Editing a minibinder against YhbY

The target is the ribosome assembly RNA-binding protein YhbY from Bacillota.

Target sequence: MLTGKQKKYLRGLATKMAPVLQVGKSGISDNVIKQLEETLIARELLKVRVLPNCPVEVSDVASILSERTQSEIVQVIGRNVVFYRRKMEVGDQKSDA

Starting binder sequence: SKMERLLKLFKKLIEKLKEEGKSDEAEEYEEVLEIYIEGIEDDPYENVEEVIEDIFEMYPEVIDEELREEYYRIKKEKQ

Co-folded model of the target and the binder:
């Protein structure tokens, strides 16, 4: 879980980043979710651009992708959304049962 | 500097969004503005330009002609 101070730090880093993933006319597909998941494994912090032809509002894309990947929304900037998910050791993920 | 002028314009756009009833959106942009102000010498001006152009695209009826002309005048400046 990110503190407000950690989010501010991450937002500072994100201002210099280019998007690594785009969401276009097909909206939020299983492929988009898979690509975001794979990218989050490789990079804990990343930027996604929601193209103008996307049928889903930017804020909704942010919310849906955050929920589906269990990532945190660090920032929404215009048509860009920044996600964060801390890498966890095997067995430390959300399943504490 | 070009960055400072872009950020002043960004602030004007944020105020315009508030005037037009887009207060939630404006609050999010204010946080972004603060980040750019703190990193003014470190951040690429192209990222600020992208945000401003996204506002023009997403809220075309909010932007008066004077603000649009001011932006493109700044954009043509060399750094």
């Amino acid at each position: 879980m990110l503190t407000g101070k950690q989010k501010k730090y991450l937002r500072g880093l994100a201002t210099k980043m280019a998007p690594v993933l785009q969401v276009g006319k097909s909206g939020i597909s299983d492929n988009v979710i898979k690509q975001l998941e794979e990218t989050l494994i490789a990079r804990e912090l990343l930027k996604v651009r929601v193209l103008p032809n996307c049928p889903v509002e930017v804020s909704d894309v942010a919310s849906i992708l955050s929920e589906r990947t269990q990532s945190e929304i660090v920032q929404v900037i215009g048509r860009n959304v920044v996600f964060y998910r801390r890498k966890m050791e095997v067995g430390d993920q959300k399943s504490d049962a | 500097s070009k960055m400072e002028r872009l950020l002043k314009l960004f602030k004007k756009l944020i105020e315009k969004l508030k005037e037009e009833g887009k207060s939630d959106e404006a609050e999010e942009y204010e946080e972004v503005l603060e980040i750019y102000i703190e990193g003014i010498e470190d951040d690429p001006y192209e990222n600020v330009e992208e945000v401003i152009e996204d506002i023009f695209e997403m809220y075309p009826e909010v932007i008066d002609e004077e603000l649009r002309e001011e932006y493109y005048r700044i954009k043509k400046e060399k750094q």

Every structure and every effect on binding described here is a computational prediction, not a measurement.

The first variant is Y29D/V51S. The binder's Y29, in helix 2, grazes target G78, while its V51, in helix 3, rests against target I77. This variant is predicted to bind far less strongly than the starting design, which remains the running best. The model cannot place it reliably on the target. Both edits bring in small polar side chains, which probably cover the greasy isoleucine poorly.

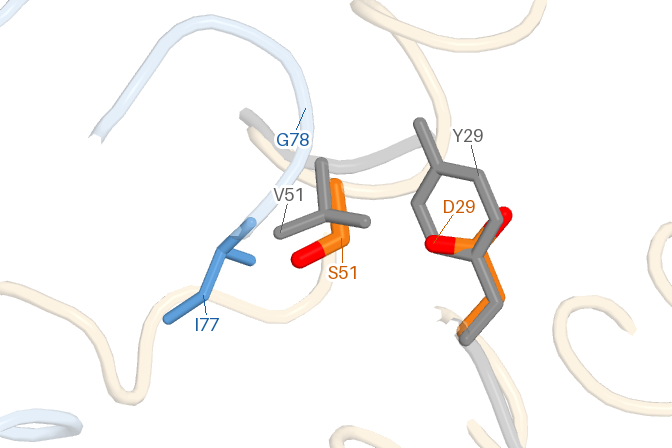
Y29D/V51S overlaid on the earlier pose near target I77 and G78, with old side chains gray, new ones orange and target residues blue. Each close-up shows one of several predicted models, with close polar atoms joined by dashes; the text counts only contacts that most of the models share.

E38Y replaces a helix 2 glutamate that just reaches target K8. The complex is predicted to form less readily, and no dependable pose emerges. The lost negative charge may have complemented the lysine even without close contact.

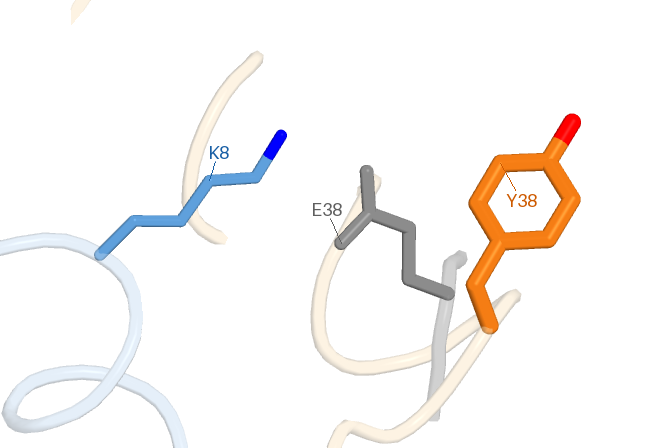
E38Y beside target K8.

E28A/Y29A trims neighboring binder residues that brush target V76 and G78, respectively. The modelled complex is likely much looser than with the running best, and its arrangement is uncertain. Such light contacts hardly explain so large a drop, though the tyrosine may also support the binder's own fold.

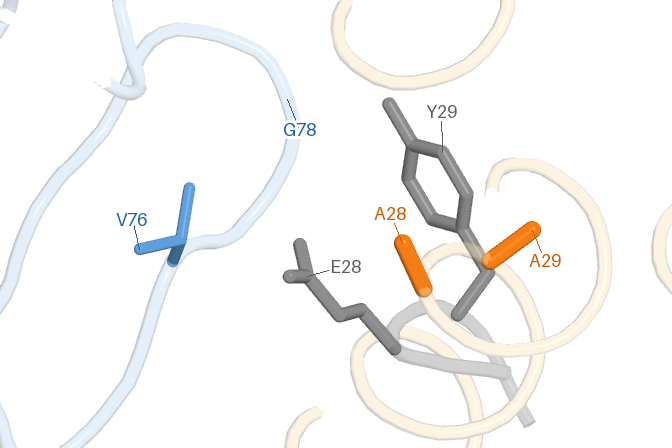
E28A/Y29A overlaid on the earlier pose near target V76 and G78.

Y29A/V32L again removes the ring near target G78 and enlarges the binder's V32, which lies against target I77. The prediction suggests much poorer binding, with no settled pose. Losing Y29 is a common thread in the large drops so far, but it has never been edited alone, so the leucine could also contribute.

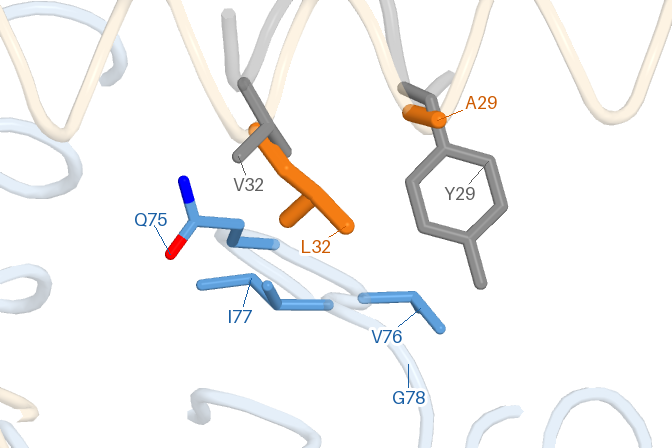
Y29A/V32L overlaid on the earlier pose near target Q75, V76, I77 and G78.

In L13I/D43G, the binder's L13 sits in helix 1 without lasting target contact, and its loop residue D43 leans on target K16. Applied to the running best, the pair strongly disfavors predicted binding and leaves the placement unresolved. Glycine removes an acid beside a lysine, while the beta-branched isoleucine could disturb helix 1. Either might be responsible.

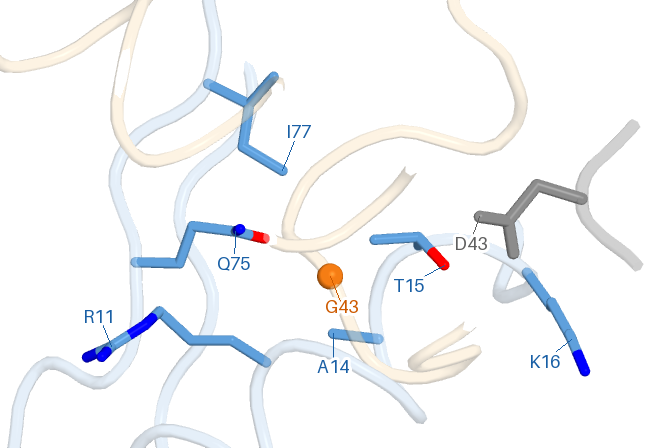
D43G overlaid on the earlier pose, with target R11, A14, T15 and K16 among the residues drawn.

D42Q/N47Q alters the binder's D42, a loop residue skimming target K16, and N47, which hydrogen bonds from helix 3 to the backbone of target T15. Per the model, binding moves sharply downward, and no trustworthy pose is found. Removing an acid near K16 may matter, but the two edits cannot be separated here.

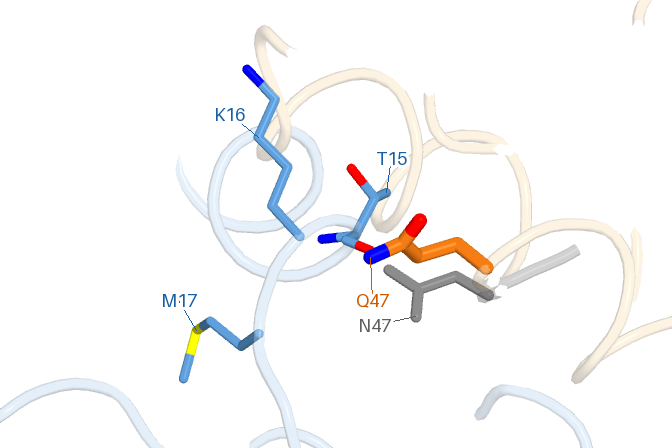
N47Q overlaid on the earlier pose near target T15, K16 and M17.

E31K/E38A changes two helix 2 glutamates that lightly touch target R11 and K8, respectively. The variant is expected to bind far less strongly than the running best, and the model cannot settle where it sits. Reversing one charge and deleting another plausibly spoils the match with this positively charged target helix.

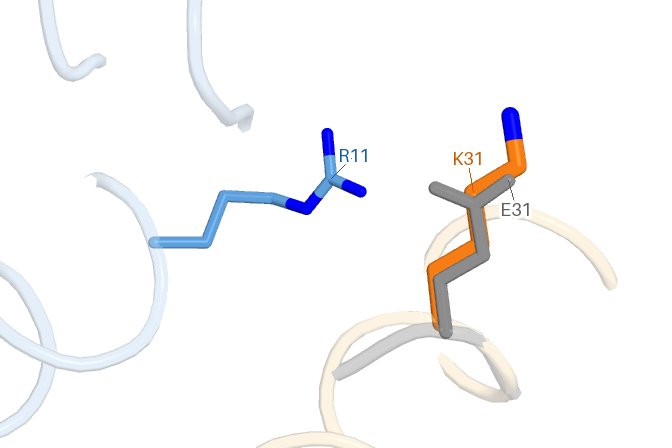
E31K overlaid on the earlier pose near target R11.

V51Y puts a large aromatic side chain in place of the binder valine that meets target I77. The complex is predicted to form far more readily, and this variant becomes the running best. Y51 still lies against I77 and now hydrogen bonds to target K47 and the backbone of target T15. Nearby, the binder's V32 shifts from target I77 to T15, its Y36 gains contact with target K16, and its I35 leaves target R11. Tyrosine probably suits the site because its ring covers nonpolar surface while its hydroxyl reaches polar partners that valine cannot.

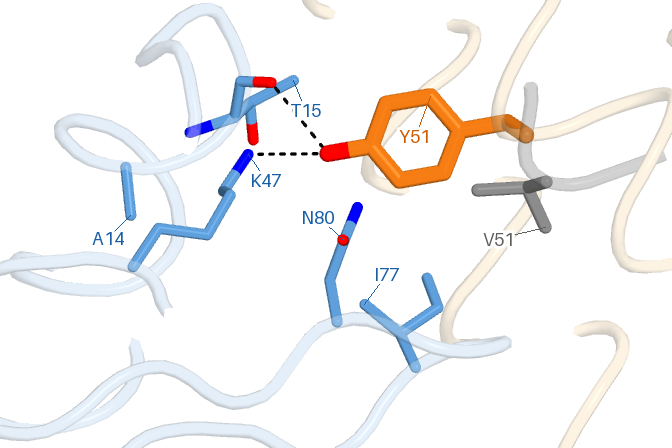
V51Y among target A14, T15, K47, I77 and N80.

Next comes E28Q/G39S. The binder's E28 skims the target strand at Q75, V76 and I77, and its loop residue G39 just reaches target K16. The modelled complex is likely tighter than with the running best, so both edits are carried forward with Y51. Q28 hydrogen bonds to the backbone of target V76 and nestles against I77, while S39 hydrogen bonds to target K16. An amide can donate a hydrogen bond where a carboxylate cannot, and serine adds a hydroxyl that glycine lacks. Either or both may account for the gain.

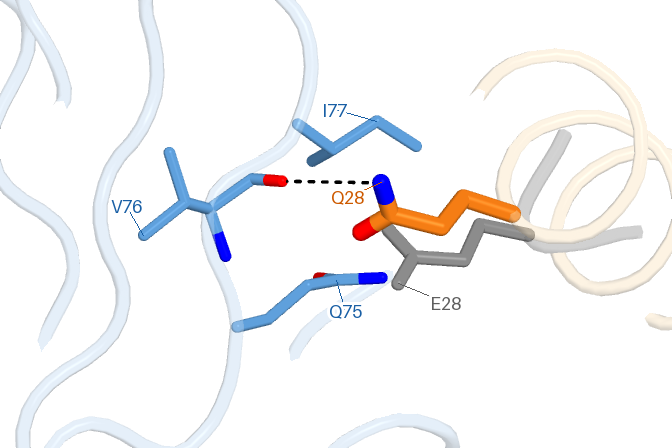
E28Q beside target Q75, V76 and I77.

Q28E/I35K restores the acid where the binder's Q28 bonds to target V76, and replaces I35, which covers target G12 and T15. The prediction points to poorer binding. E28 only brushes the strand. K35 keeps the isoleucine's contacts and adds a backbone hydrogen bond to target K16, but the binder loses the salt bridge from D43 to target K16 and the hydrogen bond from E50 to target N80. The result fits a preference for glutamine at 28, though a lysine facing a basic helix may also be costly.

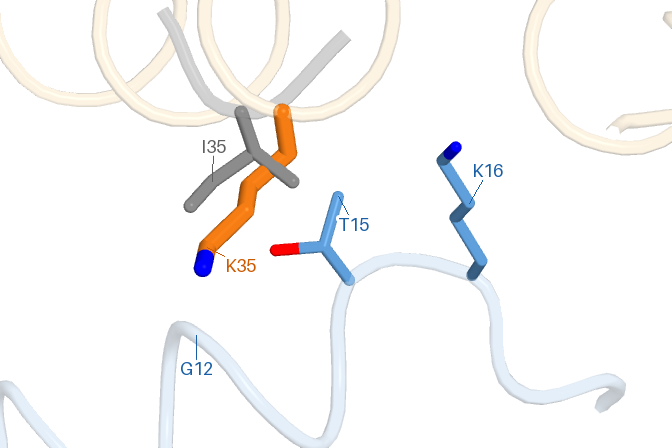
I35K beside target G12, T15 and K16.

In the running best, the binder's Y29 lies against target I77 and hydrogen bonds to the backbone of G78. Y29V/I35E edits it together with I35, still over target G12 and T15. The pair strongly disfavors predicted binding, and no reliable pose results. Valine lacks tyrosine's reach and hydroxyl, and glutamate may be awkward to bury, however basic its surroundings.

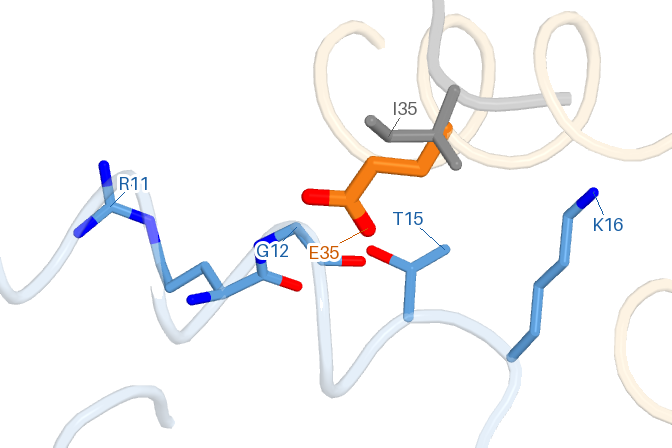
I35E overlaid on the earlier pose near target R11, G12, T15 and K16.

P44L/M58R changes a binder loop proline with no persistent target contact and the helix 3 methionine that rests on target G78. Modelled binding moves steeply downward, with the binder's position left uncertain. The arginine could be repelled by target R79, or the loop could depend on proline for its shape.

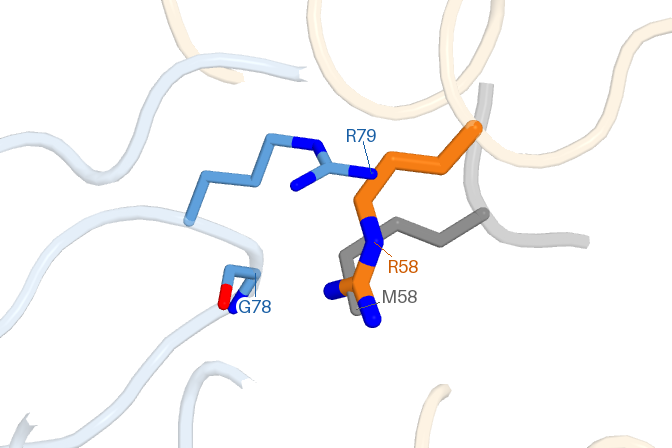
M58R near target G78 and R79.

E50Q neutralizes a helix 3 glutamate that lies along target R49, forms a salt bridge with it and hydrogen bonds to target N80. The variant is predicted to bind far less strongly than the running best, and it has no convincing pose. The lost salt bridge is the obvious suspect, at least with the neighboring binder residues as they stand.

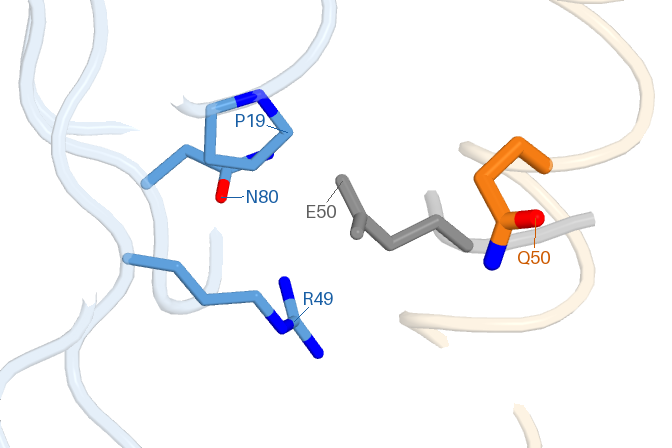
E50Q overlaid on the earlier pose near target P19, R49 and N80.

D43W/M58Y installs aromatic rings at the binder's D43, now salt-bridged to target K16, and at M58, over target G78. The complex is expected to form much less readily. W43 lies against target T15 and K16 without the charge pairing, and Y58 contacts target R79 instead of G78. The binder's N47 regains its hydrogen bond to the target T15 backbone, but Q28 loses its bond to target V76. The added bulk may shift the binder, and the new packing apparently does not repay what is lost.

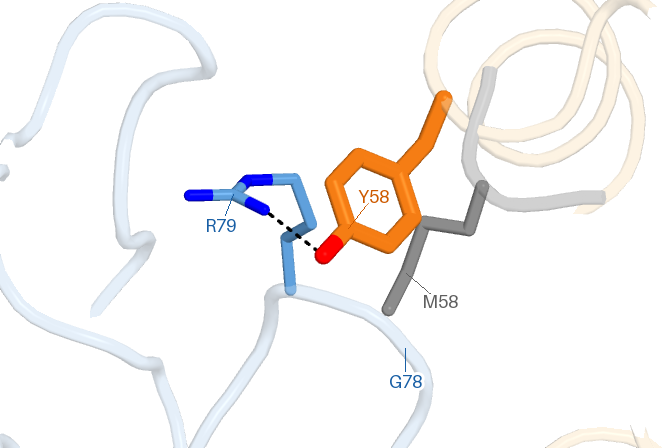
M58Y near target G78 and R79.

Q28N/E31D shortens two binder side chains while keeping their chemistry. Q28 bonds to the target V76 backbone, and E31 now forms a salt bridge with target R11. The modelled complex is likely looser than with the running best. N28 still touches target I77 but loses the hydrogen bond, and D31 has no lasting target contact. Both side chains appear too short to reach their former partners.

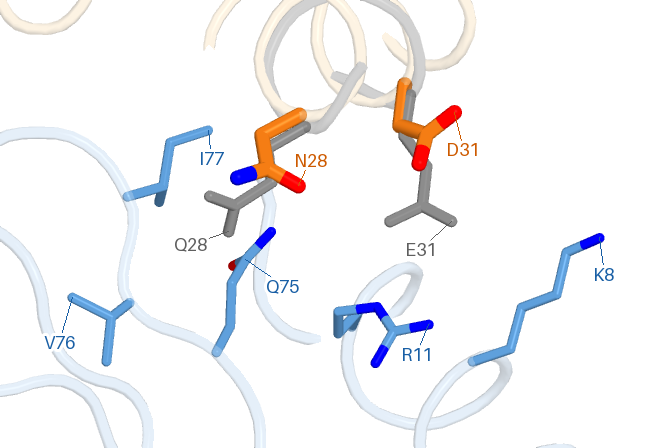
Q28N/E31D near target K8, R11, Q75, V76 and I77.

N47Q/E50Q edits the binder's N47, which in the running best only grazes target K16, along with E50, the partner of target R49 and N80. The prediction suggests better binding, and this variant becomes the running best. Q50 hydrogen bonds to R49 and N80 and stays packed along R49, while Q47 lightly touches target T15, M17, A18, P19, K47 and N80. E50Q alone was strongly unfavorable in the same design, so Q47 appears to make the neutral amide workable, although its faint contacts do not explain how. N47Q also fared badly with D42Q in the starting design, a reminder that an edit's value can depend on its company.

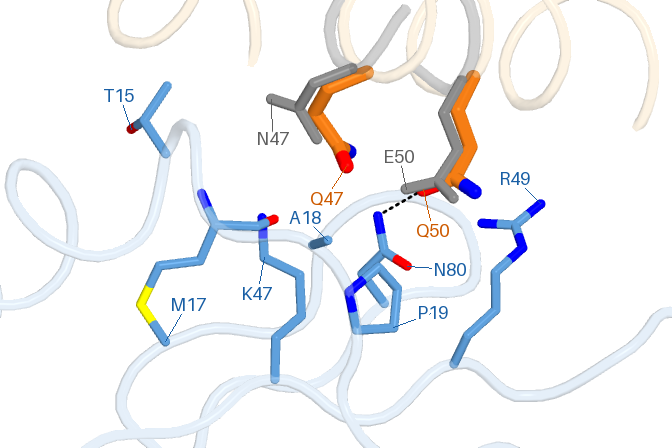
N47Q/E50Q among target T15, M17, A18, P19, K47, R49 and N80.

The best design overall carries E28Q/G39S/N47Q/E50Q/V51Y. It has a confidently modelled interface and is predicted to bind far better than the start.

Final binder sequence: SKMERLLKLFKKLIEKLKEEGKSDEAEQYEEVLEIYIESIEDDPYEQVEQYIEDIFEMYPEVIDEELREEYYRIKKEKQ

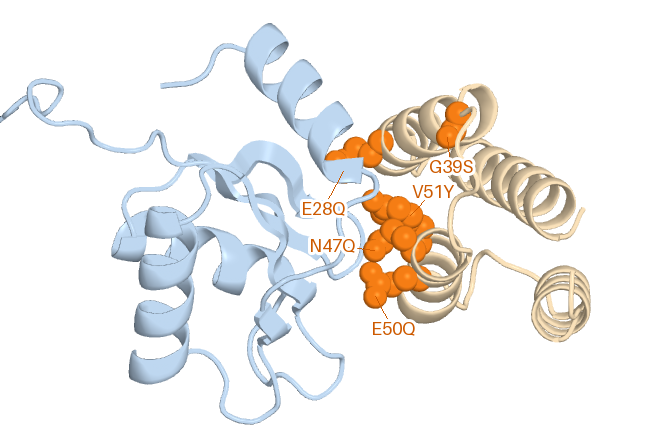
The final complex, with the target pale blue, the binder pale orange and side chains that differ from the start as orange spheres.

For this target, the predictions favor a binder that covers target T15 and I77 while offering hydrogen bonds to the surrounding backbone. Tyrosine at binder position 51 has the clearest support. Beside it, the favored design keeps Y29 and Q28 against the target's V76 to G78 stretch, V32, I35 and Y36 over the G12 to K16 region, and M58 on G78.

Around that center, the predictions favor acidic or polar partners for the target's basic residues: binder E31 for R11, S39, E41 and D43 for K16, D54 for R49, and E57 for R79. The acid at binder position 38 also seems worth keeping. Binder position 50 works as glutamate, or better as glutamine when position 47 is glutamine too.

The predictions argue against shrinking binder Y29, shortening Q28 and E31, placing a charge at 35, putting arginine or tyrosine at 58, or removing the acids that face target K8, R11 and K16. Most of these warnings come from paired edits, so they are less certain for any single position.